Q: How does an antibody grip a site that mixes greasy and aromatic side chains on strands with loops full of charges, prolines and glycines? The target is a cupin type-2 domain-containing protein from Bacillota, and the binder is an antibody Fv.

Target sequence: MQVVTVNKIRKEDRPGITMKTIFDESIIEGGRTMMGTVSIPAGARIPIEGFGAHEQDEYGLVLKGSILTMSGGKEYRVSSGQATFIPRGEEHWAYNDGQEDCEIVWILVNR

Starting Fv: VH: QVQLVQSGAEVKKPGASVKVSCKASGYTFKLLFVNWMRQAPGQGLEWMGWIIARNDETTYADKFQGRVTFTLDTSISTAYMELSRLRSDDTAVYYCARLRQSWFGFPIIDIWGQGTLVTVSS VL: DVVMTQSPLSLPVTLGQPASISCRSSQSVSWSLSNTGLHWYLQKPGQSPQLLIYEGSKRFSGVPDRFSGSGSGTDFTLKISRVEAEDVGVYYCMQSLKYPPTFGQGTKLEIK

The predicted pose of the binder on its target:
Amino acid sequence: MQVVTVNKIRKEDRPGITMKTIFDESIIEGGRTMMGTVSIPAGARIPIEGFGAHEQDEYGLVLKGSILTMSGGKEYRVSSGQATFIPRGEEHWAYNDGQEDCEIVWILVNR
Amino acid sequence: QVQLVQSGAEVKKPGASVKVSCKASGYTFKLLFVNWMRQAPGQGLEWMGWIIARNDETTYADKFQGRVTFTLDTSISTAYMELSRLRSDDTAVYYCARLRQSWFGFPIIDIWGQGTLVTVSS
Amino acid sequence: DVVMTQSPLSLPVTLGQPASISCRSSQSVSWSLSNTGLHWYLQKPGQSPQLLIYEGSKRFSGVPDRFSGSGSGTDFTLKISRVEAEDVGVYYCMQSLKYPPTFGQGTKLEIK
Repeated sequence: MQVVTVNKIRKEDRPGITMKTIFDESIIEGGRTMMGTVSIPAGARIPIEGFGAHEQDEYGLVLKGSILTMSGGKEYRVSSGQATFIPRGEEHWAYNDGQEDCEIVWILVNR
Repeated sequence: QVQLVQSGAEVKKPGASVKVSCKASGYTFKLLFVNWMRQAPGQGLEWMGWIIARNDETTYADKFQGRVTFTLDTSISTAYMELSRLRSDDTAVYYCARLRQSWFGFPIIDIWGQGTLVTVSS
Repeated sequence: DVVMTQSPLSLPVTLGQPASISCRSSQSVSWSLSNTGLHWYLQKPGQSPQLLIYEGSKRFSGVPDRFSGSGSGTDFTLKISRVEAEDVGVYYCMQSLKYPPTFGQGTKLEIK
């Protein structure tokens, strides 16, 4: 078992959000899974225009706050205690229309 | 369609300051991440820094720290870059540009202003 | 800072022939198995730069399929399968994985 203190992880060089990778694919030989966190400040939209997509399947759990998201052509509000799954290639955006940071655990899986 | 239109060319003497404007249209200004770069004649591109229009969060490249200031006027959807204590080696074309990234992607520059030539000569 | 080194710096090419440009970084610019913070830009004569390839191999909207990008870690390549007159200009690689974002010194492509 490996234990990591997330508050001690240096944030990644990404403007406008606080992203941390906790475990990358190298944690095991032939690994295909990453796990981390992101904090999205109030009023931030990601991407700033249009949609994003990626080759990994994405699992998410909102720990604090909420986001408004468009994914696969449908709109959702995802709040604290709710989990999400976004299949690879599905276009999505996220917008924190709340008044506090939205904190999310994310997991990316390459198939 | 998003456009970034910059102010016109300037000629300055060493020791002066220059302020370049960058007017955005066709997009919600508060969502912009405005990136500033320069290109000396016959040279490559050099990153100067960026400012997030939503909260004025600013990062300056170390080389320009203390000489450059980024500001915004949201009422006219305009970003500004001011470079002080100009030297002859500050002669360059200065670009404003939109920085964009997806959640797990990386910052890219997808829209560029037309560039502003600043000539510093004694 | 991550140093980006391009080769060659000057690339004369005959119309219709392939072209290849190398970019090497001083440290890895790959974030994951699928995600790389390496991008390619073209600056045509008298114009601002424009994005061609992002994240190693993804073509930006409107970019012809004769342009392709490949590589990982520290070594990346931009290929043009058949050079056309409109491809003339200076090509830059750029990394944006680590602050500050940095550019290669440029490769000038011209028709001989």

A: It has to cover nonpolar surface while leaving polar groups with partners or access to water. The structures and binding outcomes here are all predictions from modelled interfaces, not measurements. Numbering runs sequentially along each chain, and the best design so far is the baseline.

Q: Would heavy-chain Y27M/Q101F with light-chain S32H disrupt binding?

A: Yes, predicted binding is badly disrupted. In the baseline, heavy-chain Tyr27 and Gln101 hydrogen-bond to the target backbone at Ile48 and Pro15, respectively, and light-chain Ser32 rests against target Met34. Methionine and phenylalanine side chains cannot donate such bonds, which may matter, but the candidate has no reliable pose to inspect.

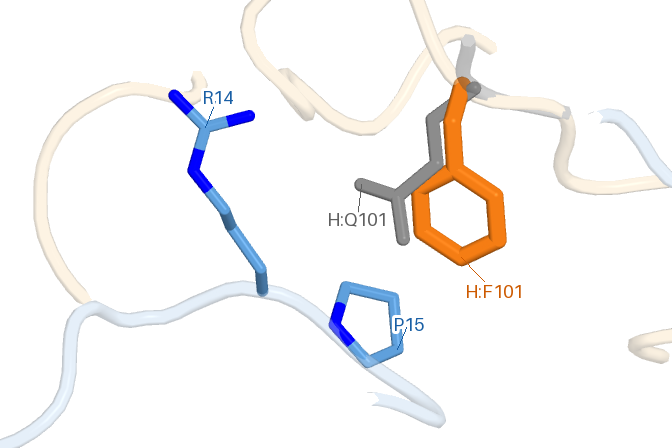
Heavy-chain Q101F, overlaid on the baseline pose near target Arg14 and Pro15, with the old side chain gray, the new one orange and target residues blue. These views use one predicted model apiece and draw its polar contacts as dashes; the text counts only contacts that most of the models share.

Q: Is heavy-chain Y27W/L31T/P107M likely to make the binder stickier?

A: No, predicted binding is about unchanged, so the baseline stays. Heavy-chain Trp27 still meets target Glu49 but lacks tyrosine's bond to Ile48. Heavy-chain Thr31 gives up target Arg45, while Met107 covers target Pro15 as proline does. That tyrosine bond therefore seems dispensable in this combination.

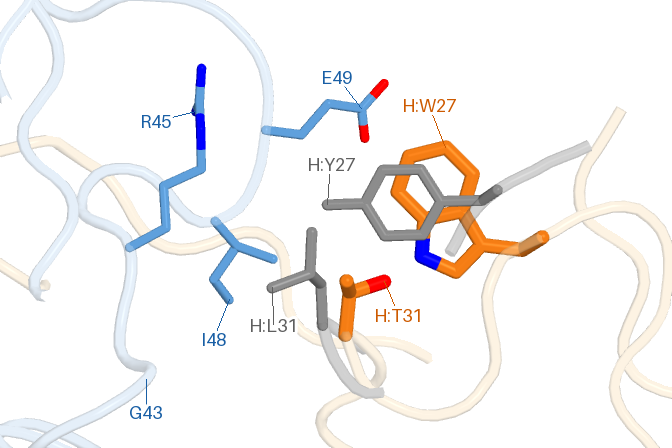
Heavy-chain Y27W/L31T beside target Arg45, Ile48 and Glu49.

Q: Where does heavy-chain F104L/G105Q with light-chain W31Y stand relative to the baseline?

A: Far behind in predicted binding. Heavy-chain Phe104 ordinarily nestles among target Met19, His54, Glu58, Trp106 and Leu108, with light-chain Trp31 sharing the last two. The backbone of heavy-chain Gly105 bonds to target Arg14. Smaller side chains may underfill that pocket, and glutamine may strain the loop, though the modelled placement is too uncertain to tell.

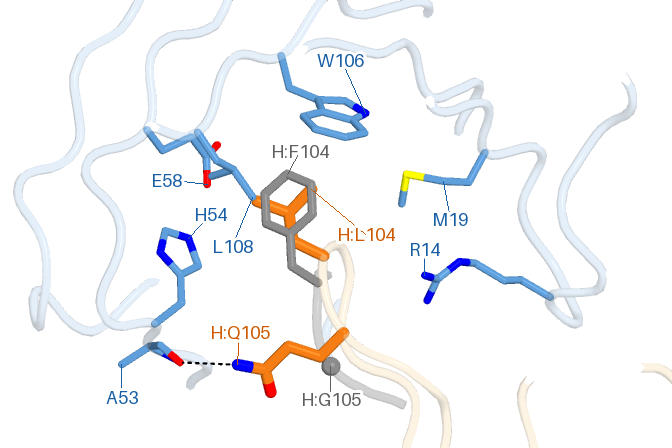
Heavy-chain F104L/G105Q with target Arg14, Met19, His54 and Trp106.

Q: Would heavy-chain I52V/W103L with light-chain L33K disrupt binding?

A: No, it enhances predicted binding and becomes the baseline. Heavy-chain Leu103 keeps the backbone bond to target Arg14, trading tryptophan's contacts with Val38, Ile40, Ala94 and Ile104 for Met19 and Ile46. Light-chain Lys33 retains target Glu25 and adds a hydrogen bond to the Gly31 backbone, while light-chain Trp31 gains target Met19 and Thr21. Heavy-chain position 52 only grazes the target either way. An easier fit for leucine and a polar partner for lysine could both contribute.

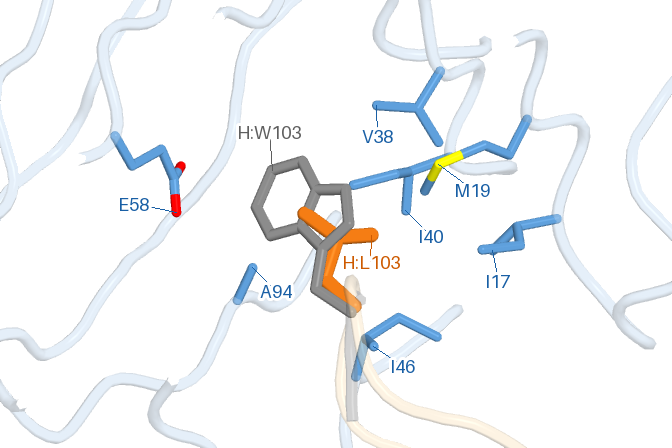
Heavy-chain W103L among target Met19, Val38, Ile40 and Ile46.

Q: Is heavy-chain F104Y with light-chain S34E/Y99V likely to be stickier?

A: No, it is predicted to be much less sticky. Heavy-chain Tyr104 preserves the ring's packing and even hydrogen-bonds to target Glu58, and light-chain Val99 still holds target Asp13. However, light-chain Glu34 loses serine's bonds to target Gln56 and Asn110 and brings negative charge near Glu55. That, or the cost of burying tyrosine's hydroxyl, could explain the drop.

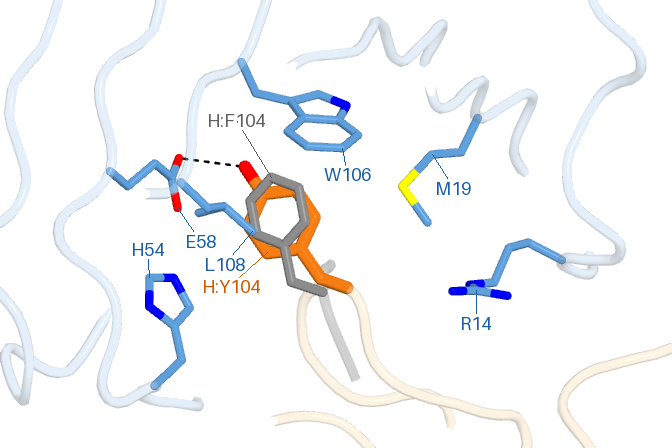
Heavy-chain F104Y with target His54, Glu58 and Trp106.

Q: Where does heavy-chain Y27N/L103H with light-chain Y99F stand?

A: Far behind the baseline, by prediction. Heavy-chain Asn27 lets go of target Ile48 and Glu49, and light-chain Phe99 of target Asp13. Heavy-chain His103 leaves target Arg14, Met19 and Ile46 for Gly52 and His54. A polar ring may suit leucine's greasy spot poorly, but the whole pose moves, blurring individual effects.

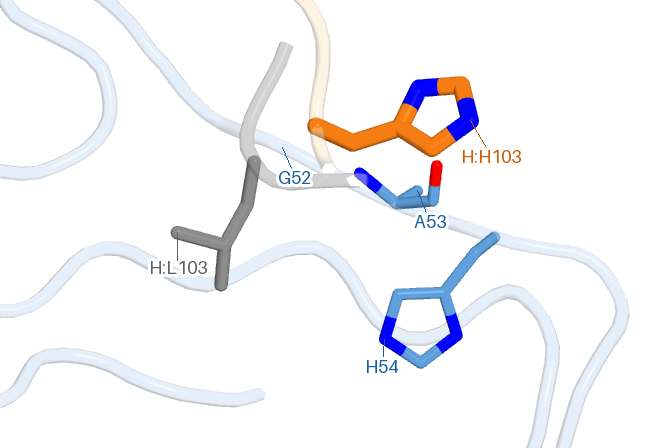
Heavy-chain L103H near target Gly52, Ala53 and His54, with the old binder overlaid on the new pose.

Q: Would heavy-chain Y27I/R100V/F104V disrupt binding?

A: Yes, the predicted disruption is severe, and no dependable pose emerges. In the baseline, heavy-chain Arg100 lies against target Pro47 and bonds to the backbone of Glu49 and Phe51. Valine lacks its reach and side-chain donors. The other swaps remove rings from beside target Ile48 and Trp106, so several anchors probably weaken together.

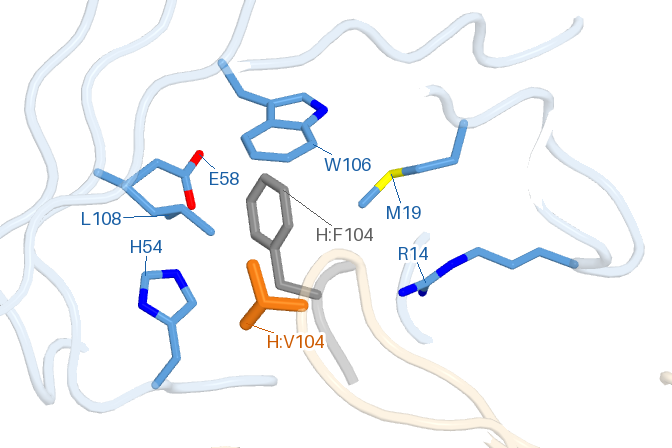
Heavy-chain F104V with target Met19, His54, Trp106 and Leu108.

Q: Is heavy-chain Q101A with light-chain W31Y/S34G likely to make it stickier?

A: No, far less sticky is the prediction. The baseline uses heavy-chain Gln101 to bond to target Pro15, light-chain Ser34 to reach target Gln56 and Asn110, and light-chain Trp31 to cover target Met19, Met34, Trp106 and Leu108. Trimming all three plausibly costs both bonding and packing, although the candidate cannot be placed with confidence.

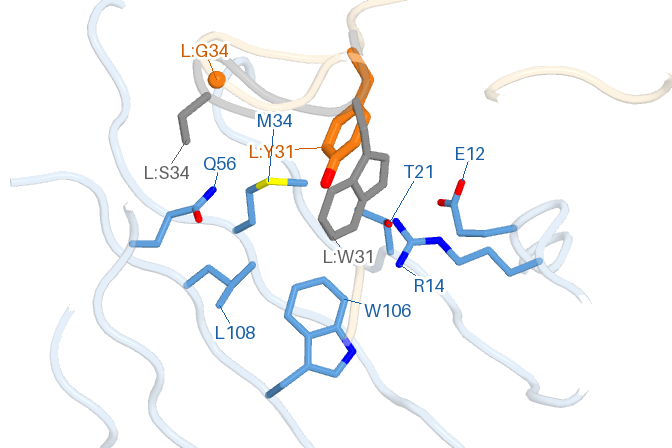
Light-chain W31Y/S34G, overlaid on the baseline pose near target Thr21, Met34, Gln56 and Trp106.

Q: How does heavy-chain L99V/S102K with light-chain K33T compare with the baseline?

A: It falls far behind in computed binding. Light-chain Thr33 exchanges lysine's bond to target Gly31 for bonds to Glu25 and Asn110. Heavy-chain Val99 loses an already faint contact, Lys102 settles against target Gly52, and heavy-chain Arg100 loses target Pro47 and Phe51. The heavy-chain swaps may unsettle CDR-H3 by more than the new bonds repay.

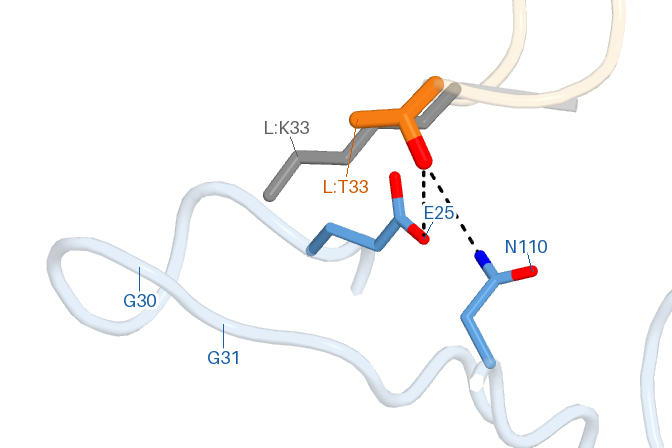
Light-chain K33T beside target Glu25, Gly31 and Asn110.

Q: Would heavy-chain V52M/F104T with light-chain S34H disrupt binding?

A: Yes, modelled binding drops sharply. Heavy-chain Met52 gains packing against target Pro15 and Gly16, and light-chain His34 keeps target Asn110 while exchanging the Gln56 bond for contact with Glu55. Heavy-chain Thr104 makes only a backbone bond to target Arg14. Vacating phenylalanine's pocket looks the likeliest cost.

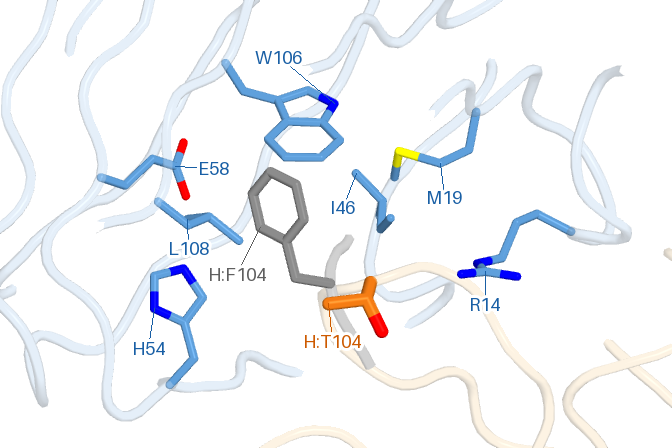
Heavy-chain F104T with target Arg14, Met19, Trp106 and Leu108.

Q: Is heavy-chain R98W/F104E with light-chain Y99V likely to stick better?

A: No, it is expected to stick far less well. Heavy-chain Trp98 touches target Glu49 but forfeits arginine's salt bridge to it. Heavy-chain Glu104 loses the ring's packing, and a carboxylate probably sits poorly by a largely nonpolar pocket that already holds target Glu58. Light-chain Val99 again retains target Asp13.

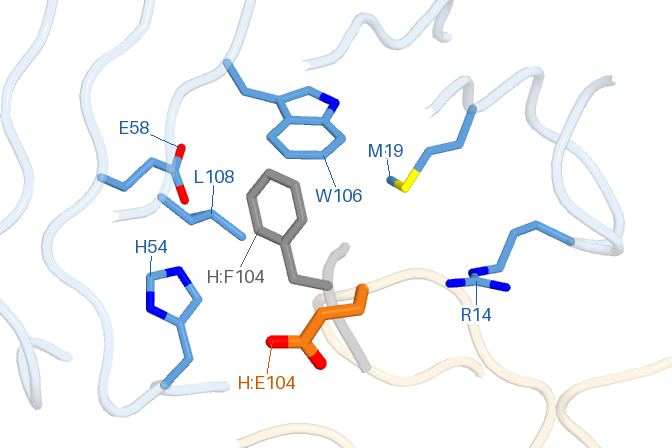
Heavy-chain F104E with target Arg14, His54, Glu58 and Trp106.

Q: Where does heavy-chain F33I/R54L with light-chain Y99T stand?

A: Ahead in predicted binding, so it becomes the baseline. Heavy-chain Ile33 keeps target Pro15 but releases Gly16 and Ile48, while heavy-chain Val52 now closes onto target Pro15 and Gly16. Heavy-chain Leu54 lies along target Gly43 and Ala44, where arginine meets Pro41 and Gly43. Light-chain Thr99 preserves the backbone bond to target Asp13. Snugger packing, or less positive charge near target Arg45, may help, but no swap is isolated.

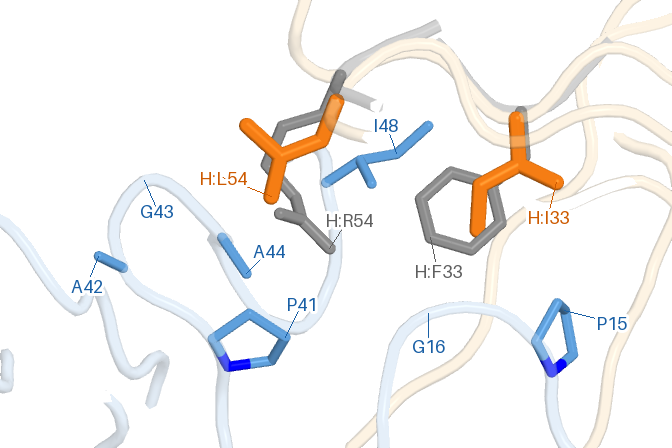
Heavy-chain F33I/R54L beside target Pro15, Gly16, Gly43 and Ala44.

Q: Would heavy-chain L31W/I33L/F104I disrupt binding?

A: Yes, predicted binding weakens. Heavy-chain Trp31 keeps target Arg45 and adds Ile48, Tyr95 and a bond to the Gly43 backbone. Yet heavy-chain Leu33 merely brushes target Pro15, and heavy-chain Ile104 holds target His54 and Leu108 without reaching Met19, Glu58 or Trp106. Gains at the edge apparently fail to offset those losses.

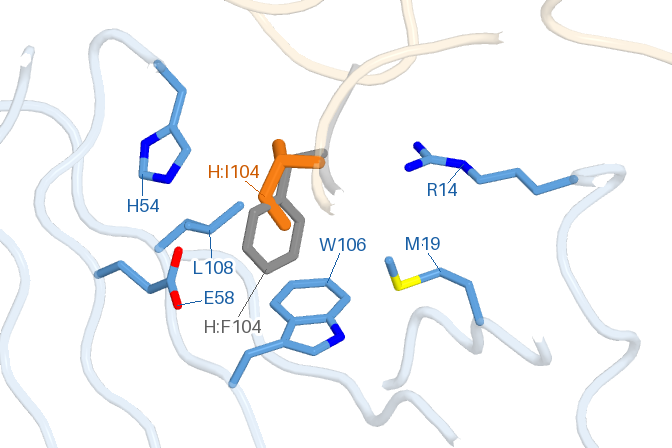
Heavy-chain F104I with target Met19, His54, Trp106 and Leu108.

Q: Is heavy-chain L31F/L103W with light-chain G56A likely to be stickier?

A: No, it is predicted to be less sticky. Heavy-chain Phe31 adds target Tyr95, and light-chain position 56 stays out of steady contact. Heavy-chain Trp103 reaches target Ile40, Glu58, Ala94 and Ile104 but gives up leucine's Met19 and Val38. Light-chain Lys58 also loses its bond to the target's Ala53 backbone. Extra bulk may disturb the fit, though the contacts offer no clear explanation.

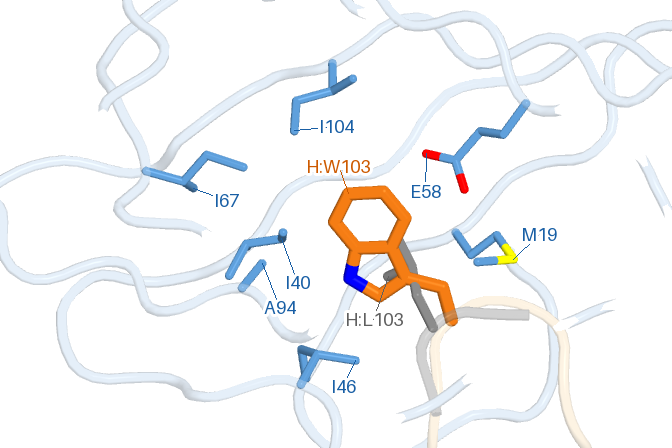
Heavy-chain L103W among target Met19, Ile40, Ile46 and Ile104.

Q: Where does heavy-chain Q101I/F104V with light-chain K58G stand?

A: Far behind the baseline in modelled binding. Heavy-chain Ile101 touches target Pro15 and Ile17 but loses glutamine's hydrogen bond, and light-chain Gly58 cannot reach target Ala53. Heavy-chain Val104 retains only target His54 and Leu108. Lost hydrogen bonds and an underfilled pocket probably compound each other.

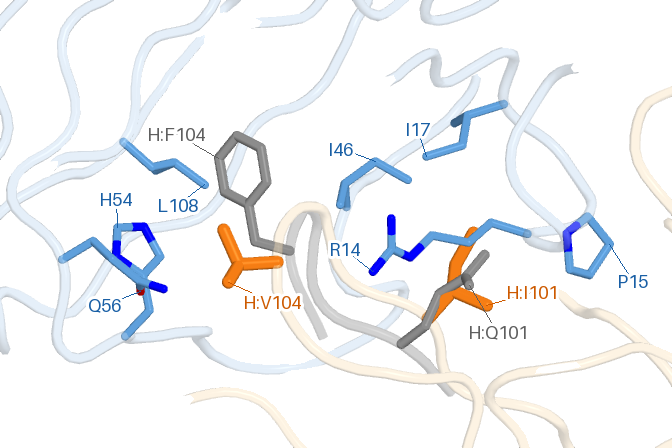
Heavy-chain Q101I/F104V with target Pro15, Ile17, His54 and Leu108.

Q: Which design is best overall?

A: The one carrying heavy-chain F33I/I52V/R54L/W103L and light-chain L33K/Y99T. Its predicted binding is far better than the start's, and its interface is modelled confidently.

Final Fv: VH: QVQLVQSGAEVKKPGASVKVSCKASGYTFKLLIVNWMRQAPGQGLEWMGWIVALNDETTYADKFQGRVTFTLDTSISTAYMELSRLRSDDTAVYYCARLRQSLFGFPIIDIWGQGTLVTVSS VL: DVVMTQSPLSLPVTLGQPASISCRSSQSVSWSKSNTGLHWYLQKPGQSPQLLIYEGSKRFSGVPDRFSGSGSGTDFTLKISRVEAEDVGVYYCMQSLKTPPTFGQGTKLEIK

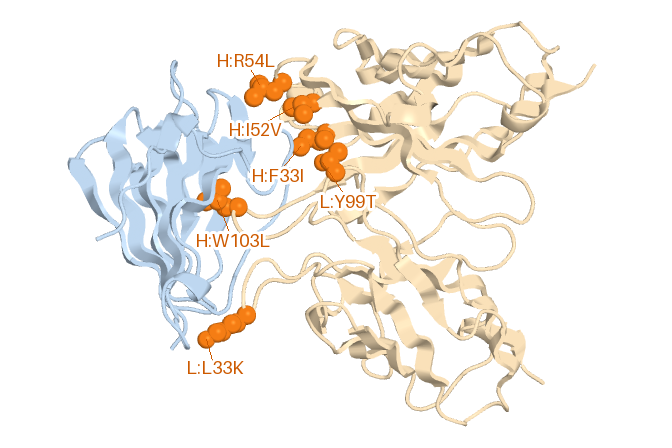
The whole final complex, with the target pale blue, the binder pale orange and side chains that differ from the start as orange spheres.

Q: What does this target want from a binder?

A: The predictions favor a nonpolar core, with heavy-chain Phe104 and light-chain Trp31 against target Met19, Trp106 and Leu108, and a medium-sized leucine at heavy-chain 103. Every candidate replacing either ring fares worse, although always alongside other swaps.

Around that core, they favor hydrogen-bond donors: heavy-chain Arg100 and Gln101 and light-chain Lys33 and Lys58 for the target backbone, and light-chain Ser34 for target Gln56 and Asn110. Heavy-chain Arg98 supplies a countercharge to target Glu49. Aliphatic residues at heavy-chain 33, 52 and 54 suit the surfaces around target Pro15 and Gly43, while light-chain 99 bonds through its backbone and seems to need no ring.

The predictions argue against shrinking heavy-chain 104 or making it polar, placing an acid near target Glu55 or Glu58, and adding bulk merely to touch more of the target.